Client: What is the target, and where is its site?

Consultant: It is a bacterial MoaD/ThiS family protein. The site spans strand and helix surfaces, nearby loops and the C-terminal tail.

Client: The target sequence is: MQVHYYGGTAEAAGTSEETVETPTGLSVNQLLDHLRNLHPGLGRLLGVCTLFVDGSAVRGEQIVPARAQVEVLPPFAGG

The starting antibody Fv is: VH: EVQLVESGGGLVKPGGSLKLSCAASGFTSDEYVMSWVRQTPEKRLELVAHIIILVDNKYYPDTVKGRFTISRDNAKNTLYLQMSSLKSEDTAMYYCTRFDFDEKLGYYWGQGTTLTVSS VL: DIVMTQSHKFMSTSVGDRVSITCKASQDIPIVLAWYQQRPGQSPKLLIYSESNRYTGVPDRFTGSGSGTDFTFTISSVQAEDLAVYYCQQSLNLPSTFGGGTKLEIK

Modelled complex:
């Protein structure tokens, strides 16, 4: 899957995008744990980010397909 | 210089419709969120709608869902709020806001446009 | 919805005083708490984000503190231009919600 970081999450990850190699889909919780391990600088920040797949917010135990484009958005002022 | 300018406010009777506009200029980012935030006569601030441009995602709180529609015209750099089935509780100053992800906390408010819903 | 409560609608102070405005959330708000200033006749502007970080250009006299459900906004030495309504805001859950505002009056 392709993961794209925006704003402060890109700075904390040290990259704006990366490929996560996976043979199957991951739950959002599994993906978040994986991204924290790859990028310790993300830390608690990921816990307040919203992940989007195909324009829809995904969370918790929802499955992210292995070939998905994932957008990691930090919280934004005013919303 | 960056600028947000709201327009289209006015006096409308209950059940009526009105379309607000927000002209954006001077911005260089394409990674942003735009929102409508209203301030009631009692000075309460309320999110009315947002659009996350990156993912083409729209949000409406239950108080306006089904009655209001946020949209944009990229060619004109203009955000719209189409309002229908207006109620007296929709009376407020409507602010356009913009948050840019690729600038460190670029957050901008317009000066607002006033909607009055009265019989 | 997360309810943000500012217990004081009005506070009166004098130039040079220290004043603190409080905000209480109906549930735990990790990180995403902001404070806004709205001067008479102006739109709100962001002063504090992420609980305690000052926005660009905001003077050092403005500080934010607290965590969880209890948050405080402090002006260390009030100036005449600080006459405004102050709002807290949570951005954890949609809809993002604001406190009811605290109007600071300067004697």

How should I read the results?

Consultant: Every structure and outcome here is computed, and none is measured. Numbering runs sequentially along each chain, without an antibody scheme. Antibody residues are marked heavy-chain or light-chain.

Client: What does heavy-chain K104G do? That CDR-H3 lysine has no lasting target contact.

Consultant: The mutant ranks worse, so the starting design remains the incumbent. Glycine makes no lasting contact either, and the contacts leave the decrease unexplained.

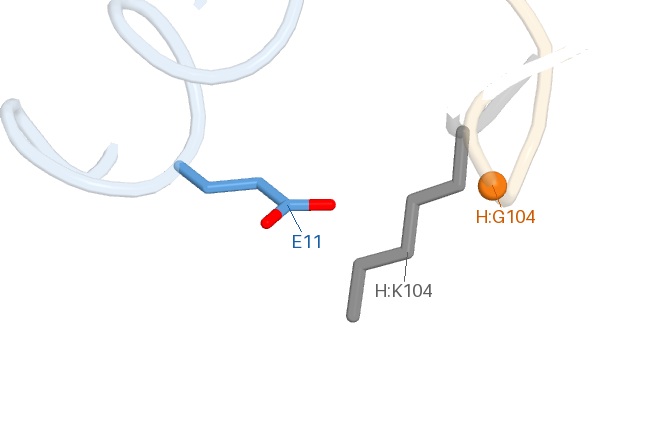
Heavy-chain K104G is shown with target E11, with the old side chain gray, the new residue orange and the target blue. These views use one predicted model apiece and draw its polar contacts as dashes; a bond that most other predictions lack is treated as absent in the text.

Client: And heavy-chain F99W+F101N with light-chain V32T? Both phenylalanines touch target F76, the first also meeting A77 and the second L73 and P74. The valine touches target V48 and P75.

Consultant: Predicted affinity decreases sharply, and no reliable pose emerges. Disturbing the nonpolar cover over the tail may be responsible, though no substitution is isolated.

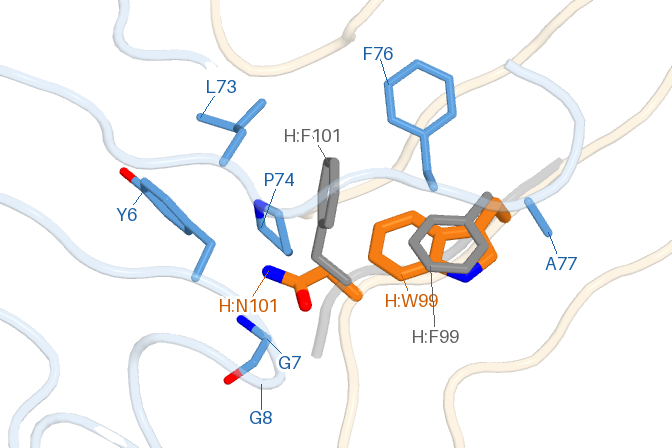
Heavy-chain F99W+F101N is overlaid on the earlier pose near target L73, P74, F76 and A77.

Client: What about heavy-chain V55Q+K104R with light-chain L92V? The valine meets target F52 and E71, the lysine has no steady partner, and the leucine grazes target V48.

Consultant: This ranks far worse and cannot be placed with confidence. Glutamine may fit poorly against target F52, but the other substitutions could contribute.

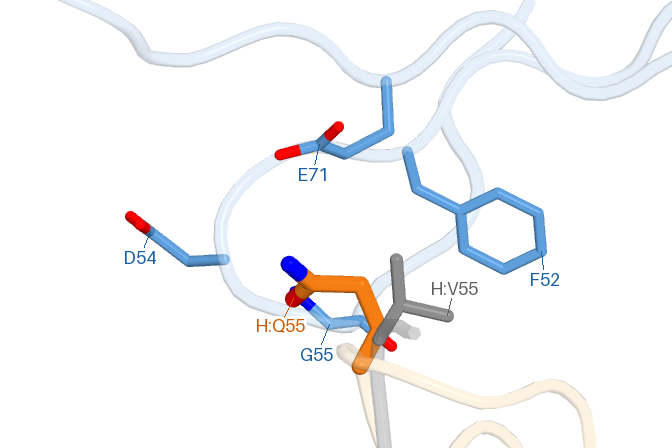
Heavy-chain V55Q is overlaid on the earlier pose near target F52 and E71.

Client: How about heavy-chain K104G with light-chain P30K+I31F? The lysine lacks steady contacts. In CDR-L1, the proline brushes target R44 and V48, and the isoleucine rests on V48.

Consultant: Predicted affinity increases, making this mutant the incumbent. Light-chain K30 hydrogen-bonds to the target G47 backbone and touches V48, while light-chain F31 lies against target R44 and V48. Light-chain S50 and S91 gain hydrogen bonds to the backbone of target G79 and A77, respectively. Since heavy-chain K104G alone ranks worse, the light-chain pair probably supplies the gain by covering the helix more fully. Their separate shares are unknown.

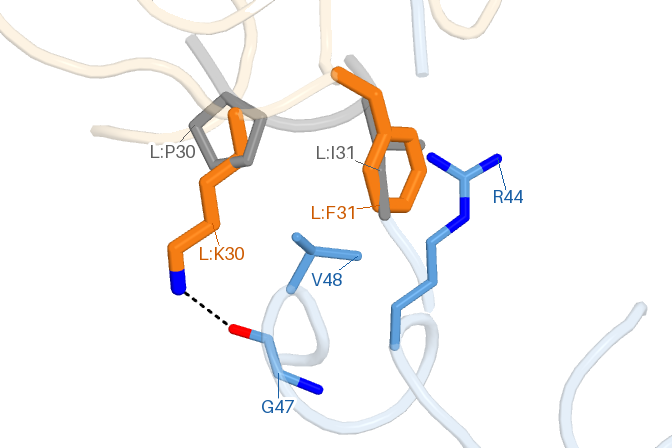
Light-chain P30K+I31F is shown with target R44, G47 and V48.

Client: Heavy-chain V33 in CDR-H1 touches target F76. What happens with V33T?

Consultant: It ranks far worse than the new incumbent, with no dependable pose. Threonine is close to valine in shape, so the likely problem is a hydroxyl where the aromatic ring favors a methyl.

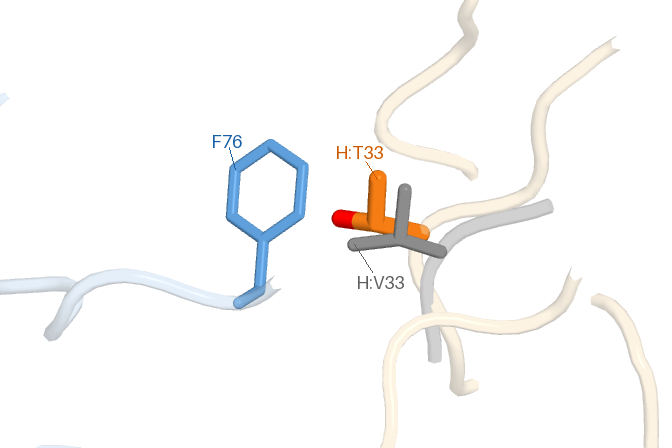
Heavy-chain V33T is overlaid on the earlier pose beside target F76.

Client: And light-chain Y49H+S50G+L92P? The framework tyrosine skims target G78, the serine hydrogen-bonds to the target backbone at G78 and G79, and the leucine now sits against target V48.

Consultant: There is a large decrease in predicted affinity, and the placement is uncertain. Glycine removes a hydrogen-bonding hydroxyl and proline could distort CDR-L3, but the effects cannot be separated.

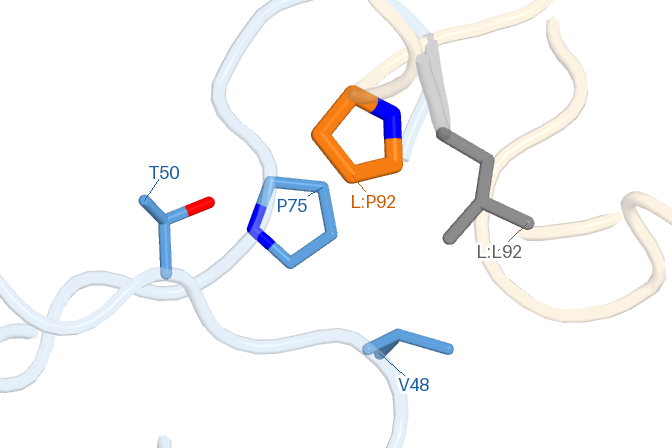
Light-chain L92P is overlaid on the earlier pose near target V48, T50 and P75.

Client: What does light-chain L92Q do alone, at that contact with target V48?

Consultant: The mutant ranks far worse and has no trustworthy pose. A polar amide is presumably a poor replacement for leucine against a nonpolar valine.

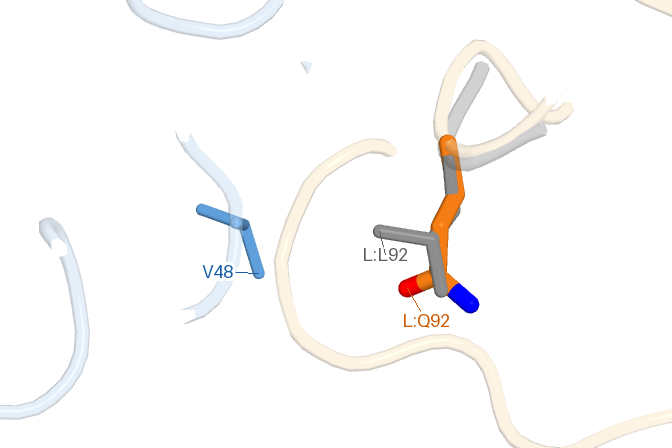
Light-chain L92Q is overlaid on the earlier pose beside target V48.

Client: Consider heavy-chain F99L with light-chain V32N+L92I. The phenylalanine touches target F76, the valine target V48 and P75, and the leucine target V48.

Consultant: Predicted affinity decreases greatly, and the antibody adopts a different pose. Heavy-chain L99 still meets target F76, and light-chain N32 hydrogen-bonds to the target P74 backbone. Light-chain I92 moves to target Y6 and L73, forming a backbone hydrogen bond with G7. These new contacts apparently fail to replace the original fit around target V48.

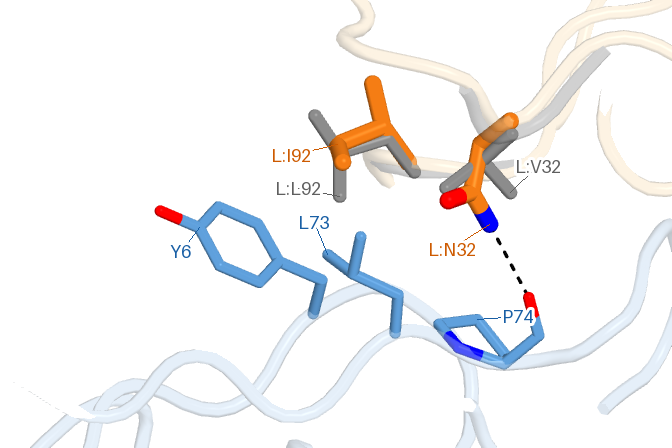
Light-chain V32N+L92I is shown near target Y6, L73 and P74, with the old binder overlaid on the new pose.

Client: What about light-chain S91L? This CDR-L3 serine hydrogen-bonds to the target A77 backbone.

Consultant: It ranks far worse, without a credible pose. Leucine lacks the hydroxyl and may also crowd the tail.

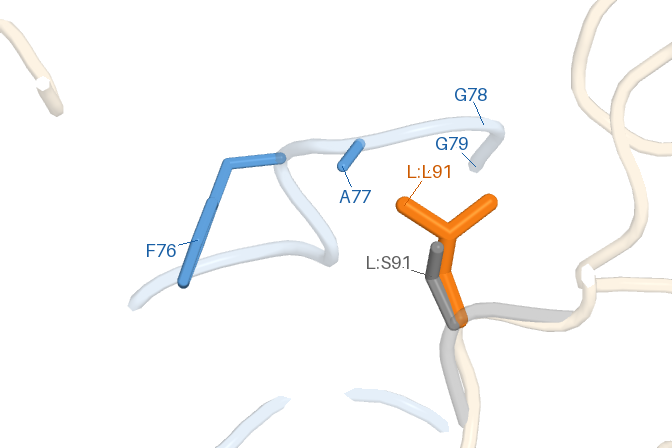
Light-chain S91L is overlaid on the earlier pose near target F76 through G79.

Client: And heavy-chain L54V? This CDR-H2 leucine lies against target Y6 and L73.

Consultant: The mutant ranks better and becomes the incumbent. Valine keeps both partners, although the hydrogen bond from light-chain S50 to target G79 disappears. The shorter side chain may sit more comfortably on the strands, but the contacts alone do not explain the gain.

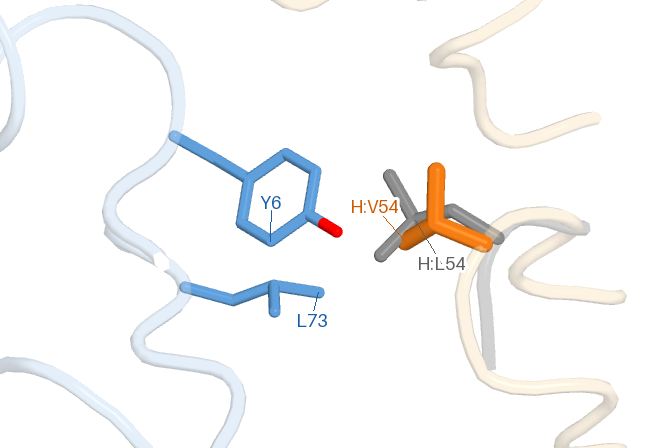
Heavy-chain L54V is shown with target Y6 and L73.

Client: How does heavy-chain F101I+Y107A with light-chain K30E fare? The phenylalanine now touches target Y6, L73, P74 and F76, the tyrosine target A77 and G78, and the lysine target G47 and V48.

Consultant: Predicted affinity decreases steeply, leaving the pose unresolved. Removing both rings probably strips much of the tail's cover, though the charge reversal could also matter.

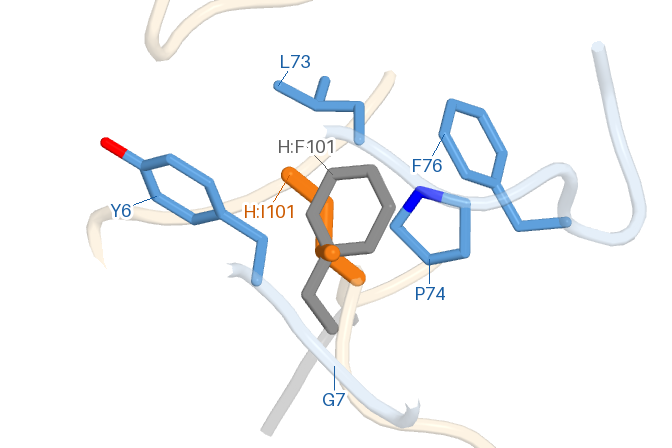
Heavy-chain F101I is shown with target Y6, L73, P74 and F76.

Client: Light-chain S96 in CDR-L3 has no persistent target contact. What does S96N do?

Consultant: It ranks far worse. Asparagine hydrogen-bonds to the target A77 backbone, but the pose shifts and heavy-chain I52 loses target F52 and L73. The new bond seems to cost more in packing than it returns.

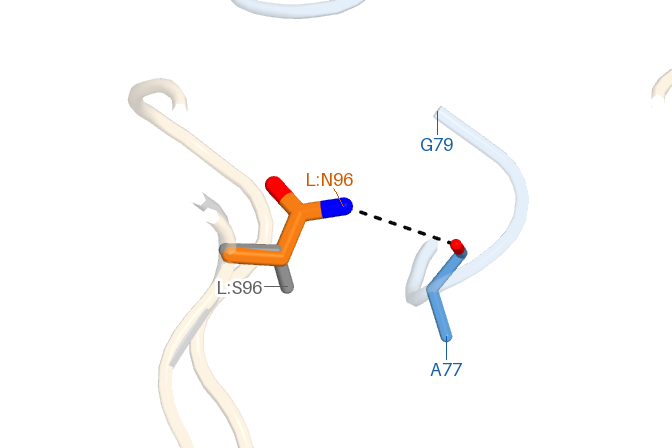
Light-chain S96N is shown near target A77 and G79, with the old binder overlaid on the new pose.

Client: And heavy-chain D100E+Y107E with light-chain K30E? The aspartate has no steady partner, the tyrosine covers target A77 and G78, and the lysine engages target G47 and V48.

Consultant: Predicted affinity decreases markedly as the pose shifts. Heavy-chain E100 only grazes target F76, heavy-chain E107 has no lasting contact, and light-chain E30 merely brushes target V48. Lost tail packing and the lost backbone bond, which a glutamate side chain cannot donate, are plausible causes.

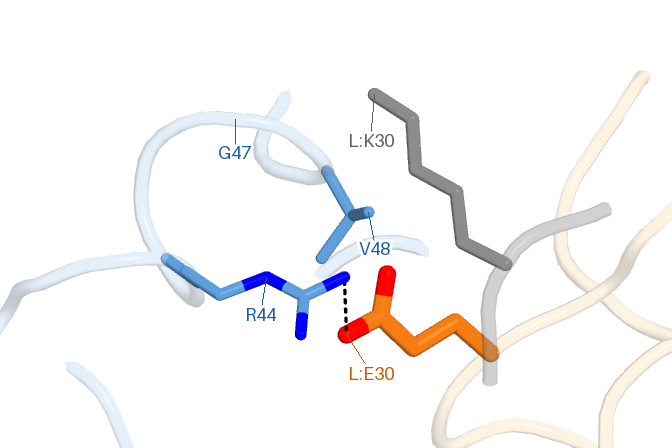
Light-chain K30E is shown with target R44, G47 and V48.

Client: What about light-chain K30G+F31I+L94D? The lysine contacts target G47 and V48, the phenylalanine target R44 and V48, and the leucine nothing consistently.

Consultant: This mutant ranks worse. None of the new residues holds a steady contact, suggesting that CDR-L1's hold on the helix matters, although the aspartate's effect is not isolated.

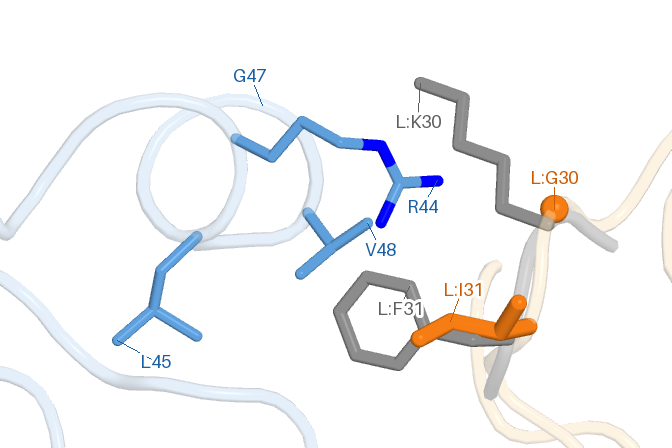
Light-chain K30G+F31I is shown with target R44, L45, G47 and V48.

Client: Take heavy-chain H50E with light-chain K30S+S96R. The histidine touches target F76, the lysine target G47 and V48, and the serine has no regular partner.

Consultant: It ranks far worse, and no convincing pose is found. New charges near the largely nonpolar tail may be costly, as may shortening the lysine.

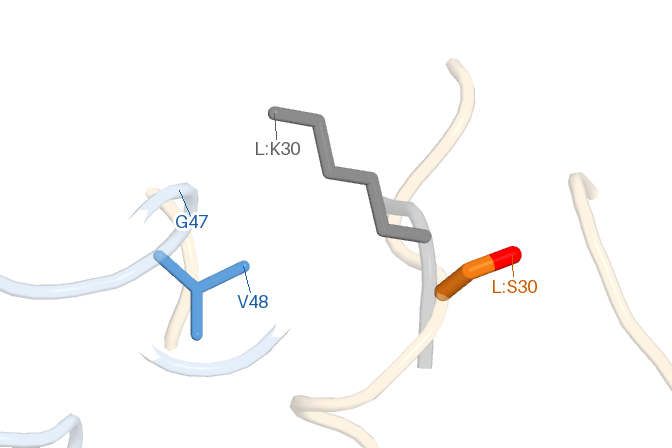
Light-chain K30S is overlaid on the earlier pose near target G47 and V48.

Client: And heavy-chain V55W, where the CDR-H2 valine meets target F52 and E71?

Consultant: Predicted affinity decreases sharply, with no secure placement. Tryptophan is probably too bulky. A preference for compact residues would also fit the earlier mutant containing glutamine here.

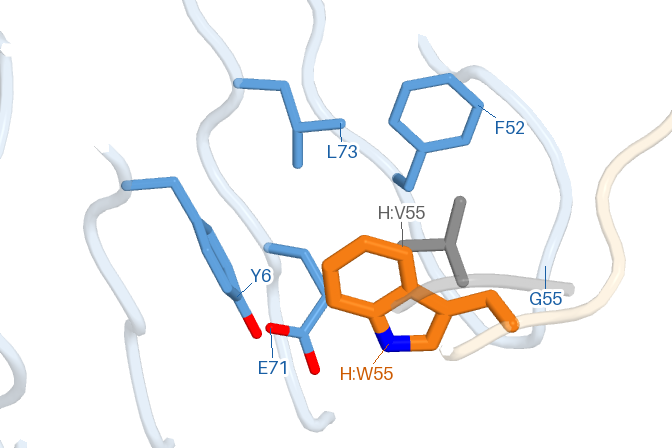
Heavy-chain V55W is overlaid on the earlier pose near target Y6, F52, E71 and L73.

Client: Which design is best overall?

Consultant: The one carrying heavy-chain L54V+K104G and light-chain P30K+I31F. It ranks far better than the start, and its predicted interface is moderately confident.

Its sequence is: VH: EVQLVESGGGLVKPGGSLKLSCAASGFTSDEYVMSWVRQTPEKRLELVAHIIIVVDNKYYPDTVKGRFTISRDNAKNTLYLQMSSLKSEDTAMYYCTRFDFDEGLGYYWGQGTTLTVSS VL: DIVMTQSHKFMSTSVGDRVSITCKASQDIKFVLAWYQQRPGQSPKLLIYSESNRYTGVPDRFTGSGSGTDFTFTISSVQAEDLAVYYCQQSLNLPSTFGGGTKLEIK

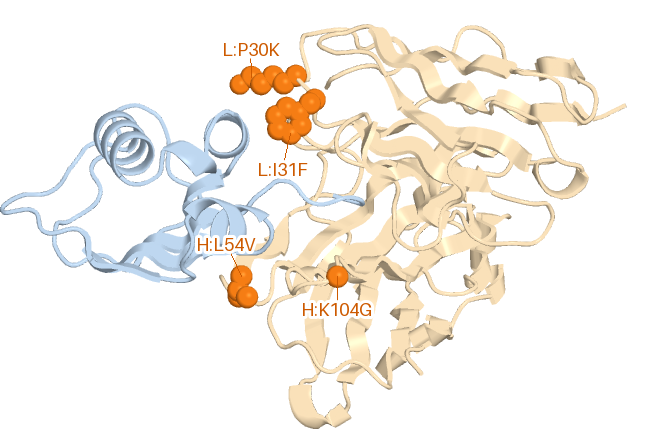
The whole final complex shows the target in pale blue, the binder in pale orange and the side chains that differ from the start as orange spheres.

Client: What does this target want from a binder?

Consultant: Around the tail, the predictions favor a largely nonpolar, aromatic enclosure. Heavy-chain V33, H50, I52, F99 and F101 surround target F76, and heavy-chain Y107 covers target A77 and G78. Small, polar light-chain S91 bonds to the target backbone, at F76 in the final model.

On the strands, they favor compact nonpolar residues: heavy-chain V54 against target Y6 and L73, and heavy-chain V55 against target F52 and E71. Nearby, heavy-chain N57 bonds to the target G55 backbone.

At the helix, they favor a long hydrogen-bond donor paired with an aromatic ring, as in light-chain K30 and F31, with nonpolar light-chain V32 and L92 against target V48.

They disfavor polar replacements at heavy-chain V33 and light-chain L92, bulk at heavy-chain V55 and light-chain S91, and new hydrogen bonds that come at the expense of existing packing.